Redesigning a minibinder against a TerB family protein

The starting design is a helical minibinder of 67 residues that has no reliable modelled position on its target, a TerB family tellurite resistance protein from a Bacteroidales bacterium. All structures and effects here come from computation, not from experiment.

Target sequence, possibly one domain of the protein: MNDISMVELEKHLRLKARKEEIHKLEAFVEKVCDQFNIYHSYFGNILFSVSEAFEFAISEKGDRLKYIDVYFESRPHGLVFKVSLSDRFLEIAALFQDDVDKALEAEEISDSERSMVMIRMLSDEVNFDAKTELMEMVFYITSINQHLTRERIRLLDEYFEKINIKKPA

Starting binder: NIVISFNINNLAEAAKEDPSVKKLLELLVIVLEEQKEFRKRYSKKDDSTKIREKAYDDLIKRIKELL

Co-folded model of the target and the binder:
Amino acid sequence: MNDISMVELEKHLRLKARKEEIHKLEAFVEKVCDQFNIYHSYFGNILFSVSEAFEFAISEKGDRLKYIDVYFESRPHGLVFKVSLSDRFLEIAALFQDDVDKALEAEEISDSERSMVMIRMLSDEVNFDAKTELMEMVFYITSINQHLTRERIRLLDEYFEKINIKKPA
Amino acid sequence: NIVISFNINNLAEAAKEDPSVKKLLELLVIVLEEQKEFRKRYSKKDDSTKIREKAYDDLIKRIKELL
Repeated sequence: MNDISMVELEKHLRLKARKEEIHKLEAFVEKVCDQFNIYHSYFGNILFSVSEAFEFAISEKGDRLKYIDVYFESRPHGLVFKVSLSDRFLEIAALFQDDVDKALEAEEISDSERSMVMIRMLSDEVNFDAKTELMEMVFYITSINQHLTRERIRLLDEYFEKINIKKPA
Repeated sequence: NIVISFNINNLAEAAKEDPSVKKLLELLVIVLEEQKEFRKRYSKKDDSTKIREKAYDDLIKRIKELL
């Protein structure tokens, strides 16, 4: 049980849809970033974006949402964190299409609208996958420090080789 | 599939010419400072607390440098 749980916690975290679960999410993000030598302001970009996405999913949930799933995966040039939106997927995806200017023109913006703008500003990409109903936040490895970028690429490759995650073709 | 990006680095040059973008970046600083303090209350106090606080401080500093 512990060995299986440790492997799954490196790639997938299931949280109760409650604010108190935030410390589990923070620990998950910290473990991933630490393994890829991501610190300082770029760790902040990732931590804040993913944390806001979790709180945003809670604030936009109906009474039916009990769990929020968070996934991590790598891509050739970046780290990806994914958050489940479930039955709120289309509504939330539509809110993310709103222009920044609309948010500034409102006399009062909701916490949810503020969170959406902030996630867009701190993530390198925000993608909505209709097949899985996941919001994806992509963080390019090359965004901050070129000296550390080579180290992070090396660590990313080693990490996924060590845990025996084989990508098809 | 829907791909959306308004990355803060892409907005930095616009902030020099557009007061609305500059105000948005200033709001982001305020939100980060508030969230840093809010997270202290809900997060377990542990060895990672200093690392998280530094992450917020470093990010805030970066945004201020873009302004």

Each round alters the best design so far, called the template, and is judged against it.

Round 1. What comes of leucine in place of Arg39 and arginine in place of Leu59? Prediction: The pair is expected to hurt, so the template stays. The substitutions move a positive charge from helix 2 to helix 3, but neither design docks reliably, leaving no contacts to explain the result.

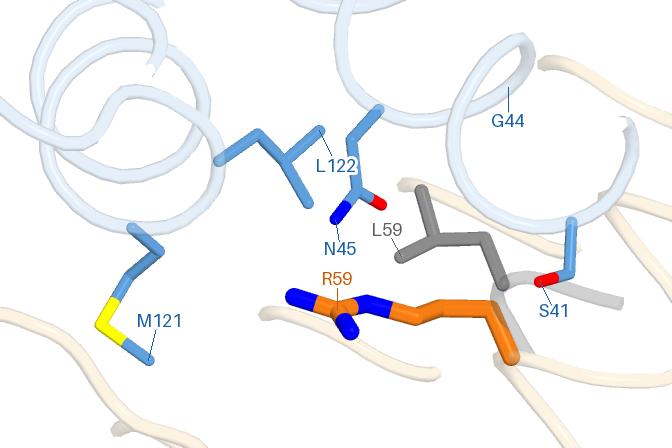
Arginine (orange) in place of binder Leu59 (gray), with target Ser41, Asn45 and Leu122 (blue). Throughout, dashed lines are the polar contacts of just the one model drawn; the discussion ignores those that don't recur across predictions.

Round 2. What does leucine in place of Ala14 do? Prediction: The predicted effect is positive, and this becomes the template. The binder now settles on the target, although Leu14 makes no lasting contact with it. The larger hydrophobic side chain may act indirectly, perhaps by steadying helix 1.

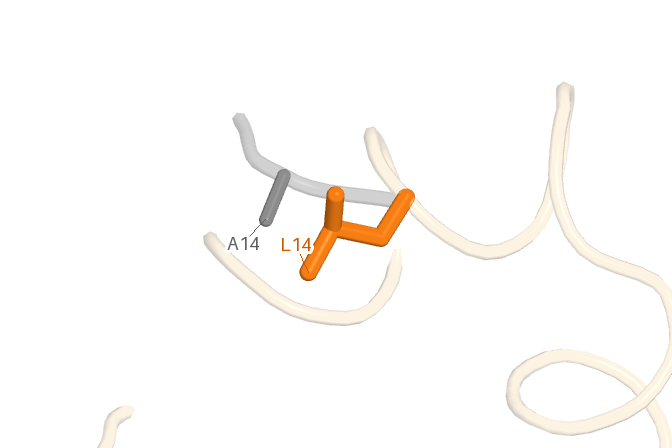
Leucine in place of binder Ala14, with no target residue near enough to draw.

Round 3. How about lysine in place of Ser20, tyrosine in place of Val31 and lysine in place of Ile51? Prediction: Together they are expected to help, and all carry forward. In helix 2, position 20 trades contact with target Leu104 for a salt bridge to Asp101. Tyr31 rests against target Arg114 and Met118, whereas valine only grazes Phe48 and Arg114. In helix 3, Lys51 keeps contact with target Phe43 and adds salt bridges to Glu30 and Asp34. Matched charges and fuller packing plausibly both contribute.

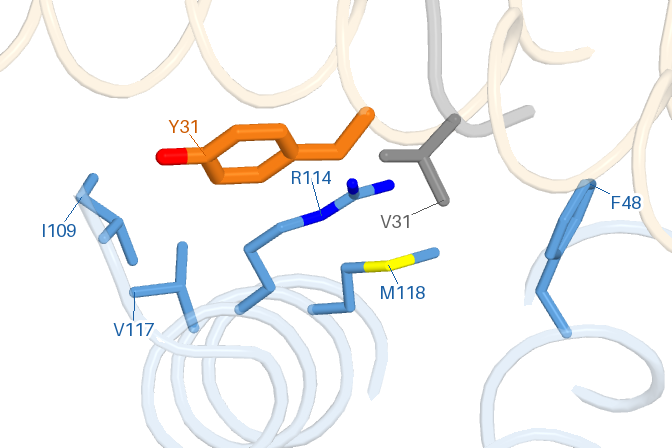
Tyrosine in place of binder Val31, with target Phe48, Arg114 and Met118.

Round 4. What follows from valine in place of Leu11, tyrosine in place of Leu28 and isoleucine in place of binder Tyr42? Prediction: The predicted effect is strongly negative, and reliable docking is lost. In the template, both leucines meet the hydrophobic patch around target Met121, and Tyr42 touches target Lys19. Valine may be too short for that patch, or tyrosine too bulky.

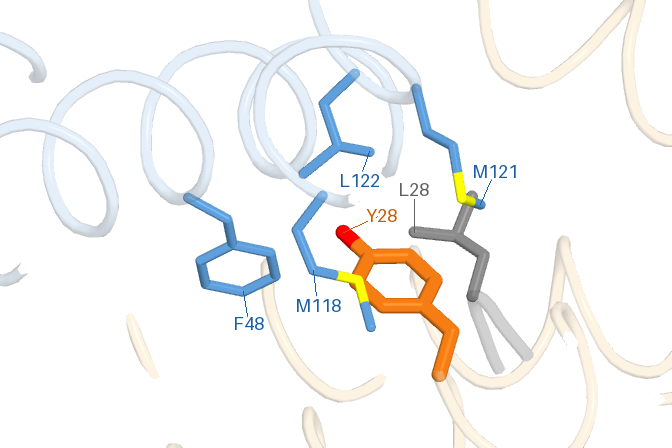
Tyrosine in place of binder Leu28, with target Met118, Met121 and Leu122.

Round 5. What about arginine in place of Ile4, phenylalanine in place of Leu32 and histidine in place of Tyr56? Prediction: This set is expected to hurt badly. The template's Ile4 lies against target Tyr159, Leu32 against Phe48, and Tyr56 against Leu47 and Phe48. The variant finds no settled position, possibly because packing around target Phe48 is disturbed.

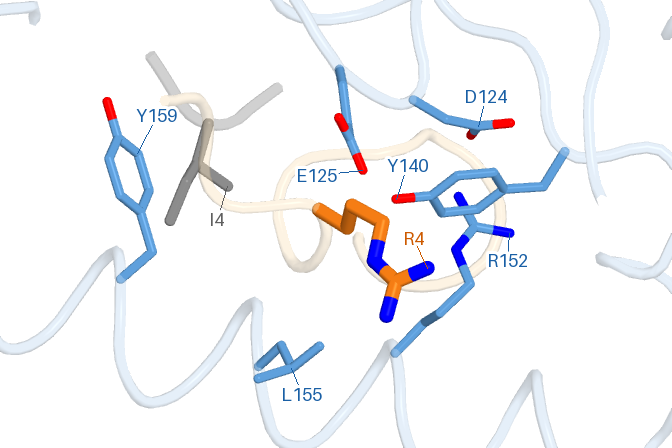
Arginine in place of binder Ile4, overlaid on the template's pose, with target Glu125, Arg152 and Tyr159.

Round 6. How do leucine in place of Glu13 and glutamine in place of Leu59 fare? Prediction: A large negative effect is predicted. Glu13 has no regular target partner, while Leu59 nestles against target Ser41, Gly44, Asn45 and Leu122. Glutamine may be too long there, but the variant cannot be placed reliably, so the cause stays open.

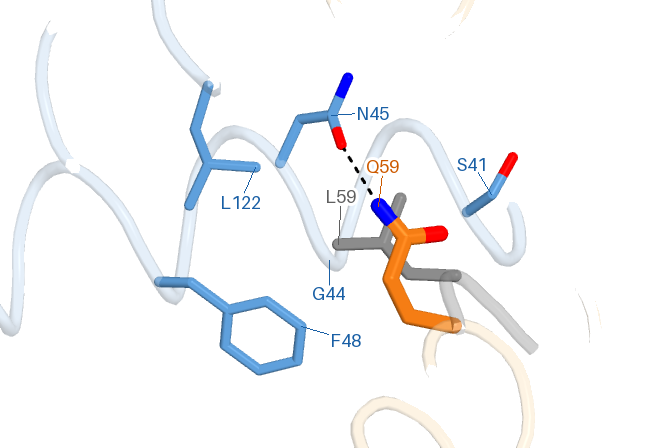
Glutamine in place of binder Leu59, with target Gly44, Asn45 and Leu122.

Round 7. What happens with glutamine in place of both Leu32 and Lys36? Prediction: These helix 2 substitutions are expected to hurt greatly, leaving no dependable docking. The template's Leu32 leans on target Phe48, whereas Lys36 has no persistent contact. A polar amide beside the aromatic ring is the likelier problem.

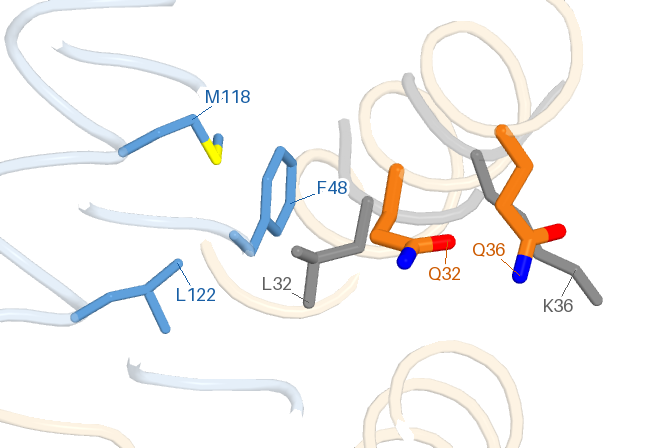
Glutamines in place of binder Leu32 and Lys36, with target Phe48, Met118 and Leu122.

Round 8. What do glutamine in place of Phe6 and serine in place of Leu59 do? Prediction: Their predicted effect is positive, and both join the template. Gln6 touches target Val100, giving up phenylalanine's backbone hydrogen bonds with Arg120 and Ser123 and its packing against Leu155, Leu156 and Tyr159. Ser59 leaves target Leu122, hydrogen-bonds to Asn45 and meets Phe48, as binder Ile60 now does too. A small polar residue may let helix 3 sit closer, though serine is not tested alone.

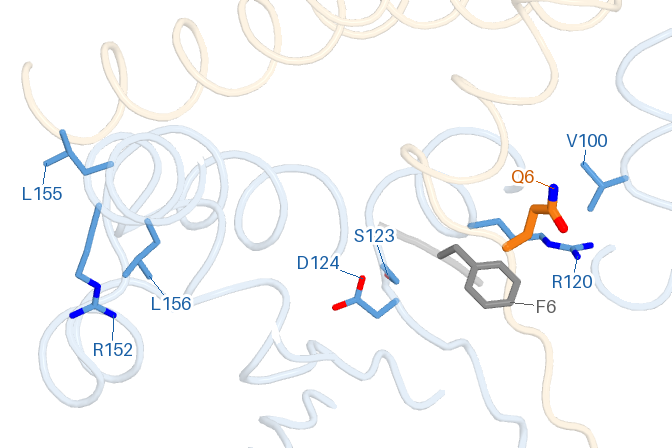
Glutamine in place of binder Phe6, with target Val100, Arg120 and Leu156.

Round 9. How does threonine in place of Tyr31 fare? Prediction: It is expected to hurt severely. Threonine keeps contact with target Met118 but loses the packing and backbone hydrogen bond with Arg114. The binder shifts, and its Leu11 and Leu32 part from target Met121 and Leu122. New contacts elsewhere do not compensate, suggesting that tyrosine's large ring helps seat helix 2.

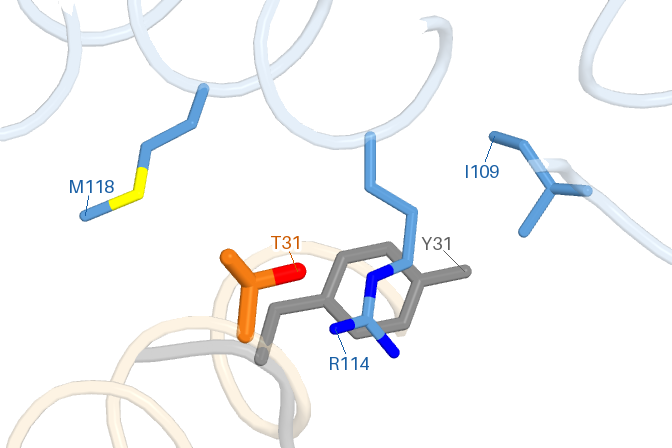
Threonine in place of binder Tyr31, with target Ile109, Arg114 and Met118.

Round 10. What about isoleucine in place of Leu28 and valine in place of Tyr56? Prediction: The predicted effect is negative. Position 28 stays on target Met121 but exchanges Met118 for Val117. Val56 still touches target Leu47 and Phe48 but, lacking a hydroxyl, loses the hydrogen bond to Glu26. Binder Tyr31 also loses its backbone bond to target Arg114. Either substitution could be responsible.

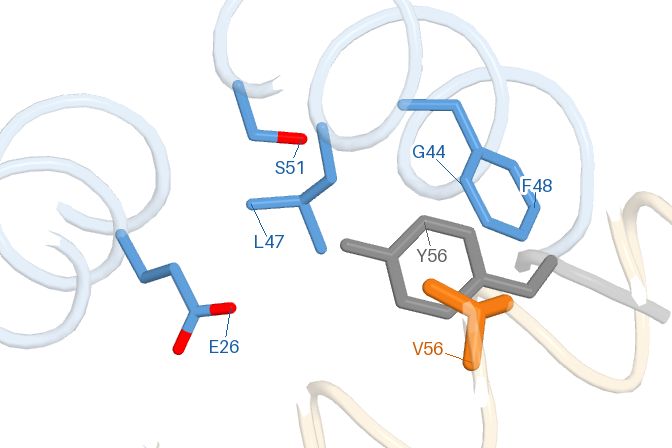
Valine in place of binder Tyr56, with target Glu26, Leu47 and Phe48.

Round 11. What does tyrosine in place of Arg52 do? Prediction: The predicted effect is sharply negative. From helix 3, arginine forms salt bridges with target Glu26 and Glu30 and lies along Leu47. Neutral tyrosine cannot pair with those charges, which probably explains why the binder no longer docks reliably.

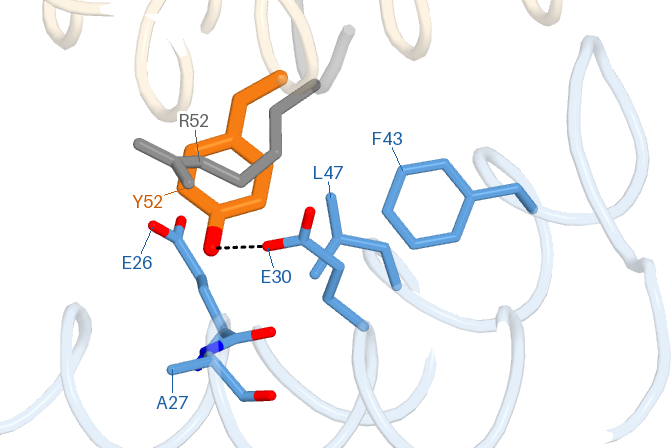
Tyrosine in place of binder Arg52, with target Glu26, Glu30 and Leu47.

Round 12. What comes of glycine in place of Ile8? Prediction: It is expected to hurt a great deal, and the binder's placement becomes uncertain. Ile8 presses against target Met121. Glycine removes that hydrophobic side chain and may also loosen helix 1.

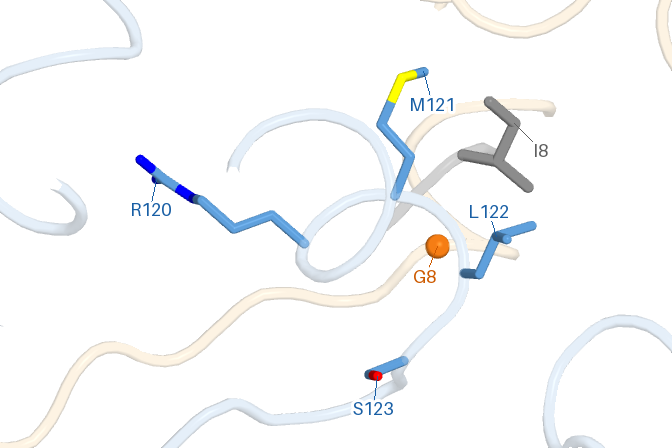
Glycine in place of binder Ile8, with target Arg120, Met121 and Leu122.

Round 13. How about aspartate in place of Ser5, phenylalanine in place of Tyr31 and threonine in place of Tyr56? Prediction: A strongly negative effect is predicted, with the binder docked differently. Position 5 leaves the backbone of target Asp124 for Ser41. Phe31 keeps target Met118 but abandons Arg114 for Phe48, Glu52 and Leu122. Thr56 loses target Glu26 and Leu47 and only brushes Phe48. The tyrosines may help set the binder's orientation, but no single cause is isolated.

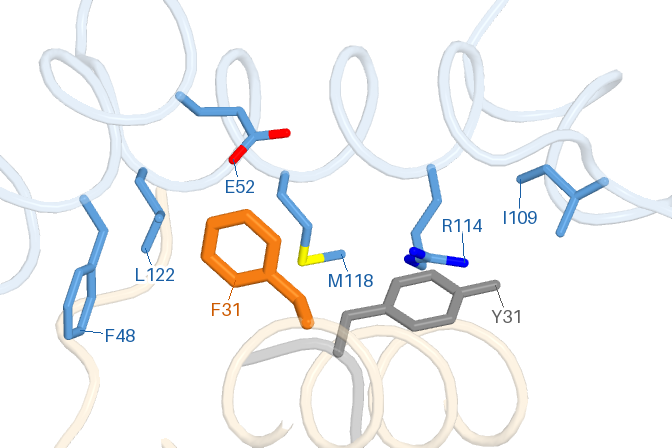
Phenylalanine in place of binder Tyr31, with target Phe48, Arg114 and Met118.

Round 14. What happens with glutamine in place of Asn1, serine in place of Ile4 and glutamate in place of Asp58? Prediction: The trio is expected to help and is carried forward. In the opening loop, position 1 releases the backbone of target Ala130, and position 4 leaves target Phe96, Arg120 and Val126 to skim target Tyr42. Glu58 keeps contact with target His40 and Ser41 and adds a hydrogen bond to His40, perhaps through its longer reach. The binder shifts, and its Gln6 and Asn7 gain hydrogen bonds to target Asp124 and Arg120, which may also contribute.

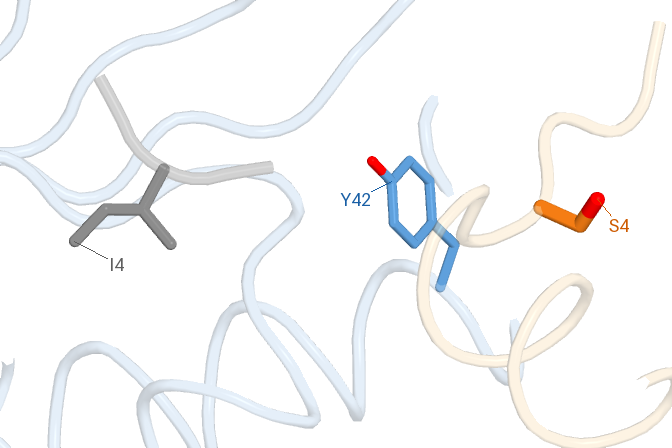
Serine in place of binder Ile4, with the old binder overlaid on the new pose beside target Tyr42.

Round 15. What follows from tryptophan in place of Lys51 and lysine in place of Arg62? Prediction: The predicted effect is heavily negative, and no trustworthy placement remains. The template's Lys51 pairs with target Glu30 and Asp34, while Arg62 touches Ser41. Position 62 keeps its charge, so losing the salt bridges at 51 seems the likelier cause.

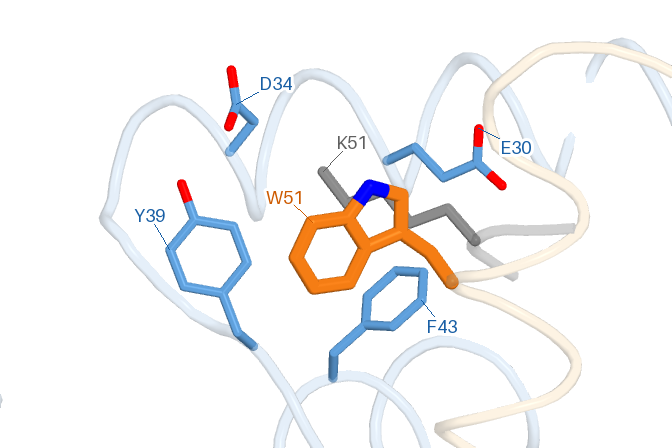
Tryptophan in place of binder Lys51, with target Glu30, Asp34 and Phe43.

Round 16. How does arginine in place of Asn7 fare? Prediction: It is expected to help and enters the template. This helix 1 position keeps its hydrogen bonds to the backbone of target Arg120 and Ser123, and from its own backbone to Asp124. It loses the bond to target Met121 but now lies along Met121, Ser123 and Asp124. The longer side chain's packing apparently outweighs that loss and others at binder Gln6 and Leu32.

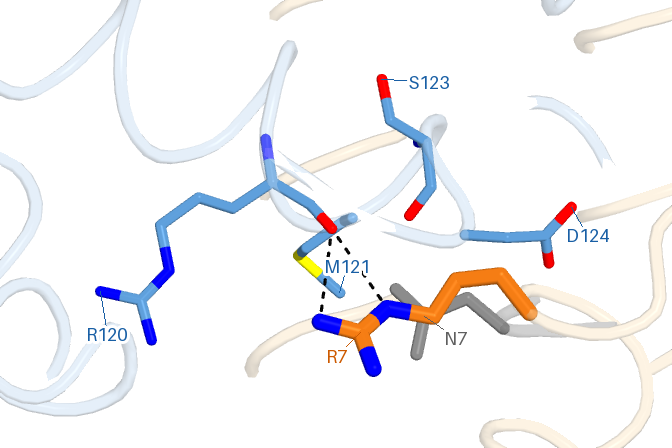
Arginine in place of binder Asn7, with target Arg120, Met121, Ser123 and Asp124.

Round 17. What about proline in place of Ile2, glutamate in place of Ser5 and lysine in place of Leu27? Prediction: They are expected to hurt badly, and dependable docking disappears. In the template, Ile2 has no lasting partner, Ser5 rests on target Tyr42, and Leu27 just reaches target Ala103. These light contacts do not explain so large an effect.

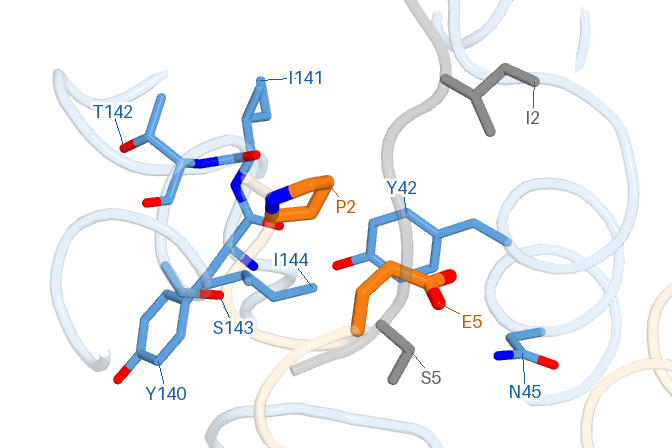
Glutamate in place of binder Ser5 and proline in place of Ile2, overlaid on the template's pose, with target Tyr42, Tyr140 and Ser143.

The best design comes from round 16 and carries Gln1, Ser4, Gln6, Arg7, Leu14, Lys20, Tyr31, Lys51, Glu58 and Ser59. It is predicted to be far better than the start, with a confidently modelled interface.

Final binder: QIVSSQRINNLAELAKEDPKVKKLLELLVIYLEEQKEFRKRYSKKDDSTKKREKAYDESIKRIKELL

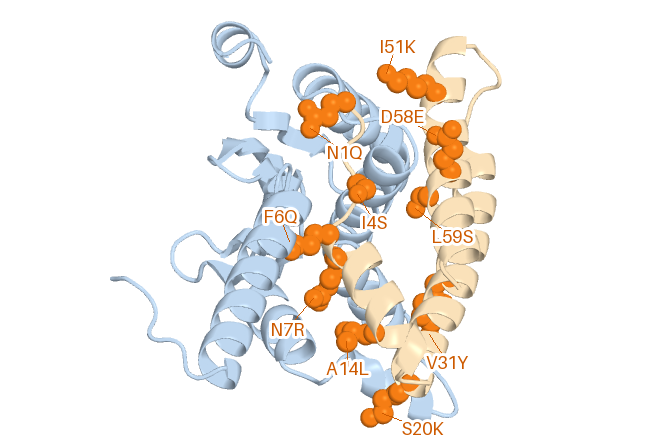
The final complex, with the target pale blue, the binder pale orange and side chains that differ from the start as orange spheres.

What does this target want from a binder? The predictions favor positive charges at binder positions 51 and 52, facing target Glu26, Glu30 and Asp34. They favor tyrosine at 31 against target Arg114 and Met118, arginine at 7 along the backbone near target Ser123, and leucine at 14, away from direct contact. Aliphatic side chains at 8, 11, 28 and 32 suit the surface formed by target Phe48, Met118 and Met121.

Single substitutions support the choices at 7, 8, 14, 31 and 52. The rest are inferred from combined changes, as are lysine at 20 for target Asp101, tyrosine at 56 for Glu26 and Phe48, glutamate at 58 for His40 and a small serine at 59 for Asn45. The predictions argue against removing the charges at 51 and 52, shrinking the tyrosines at 31 and 56, or putting glycine or polar side chains at the aliphatic positions.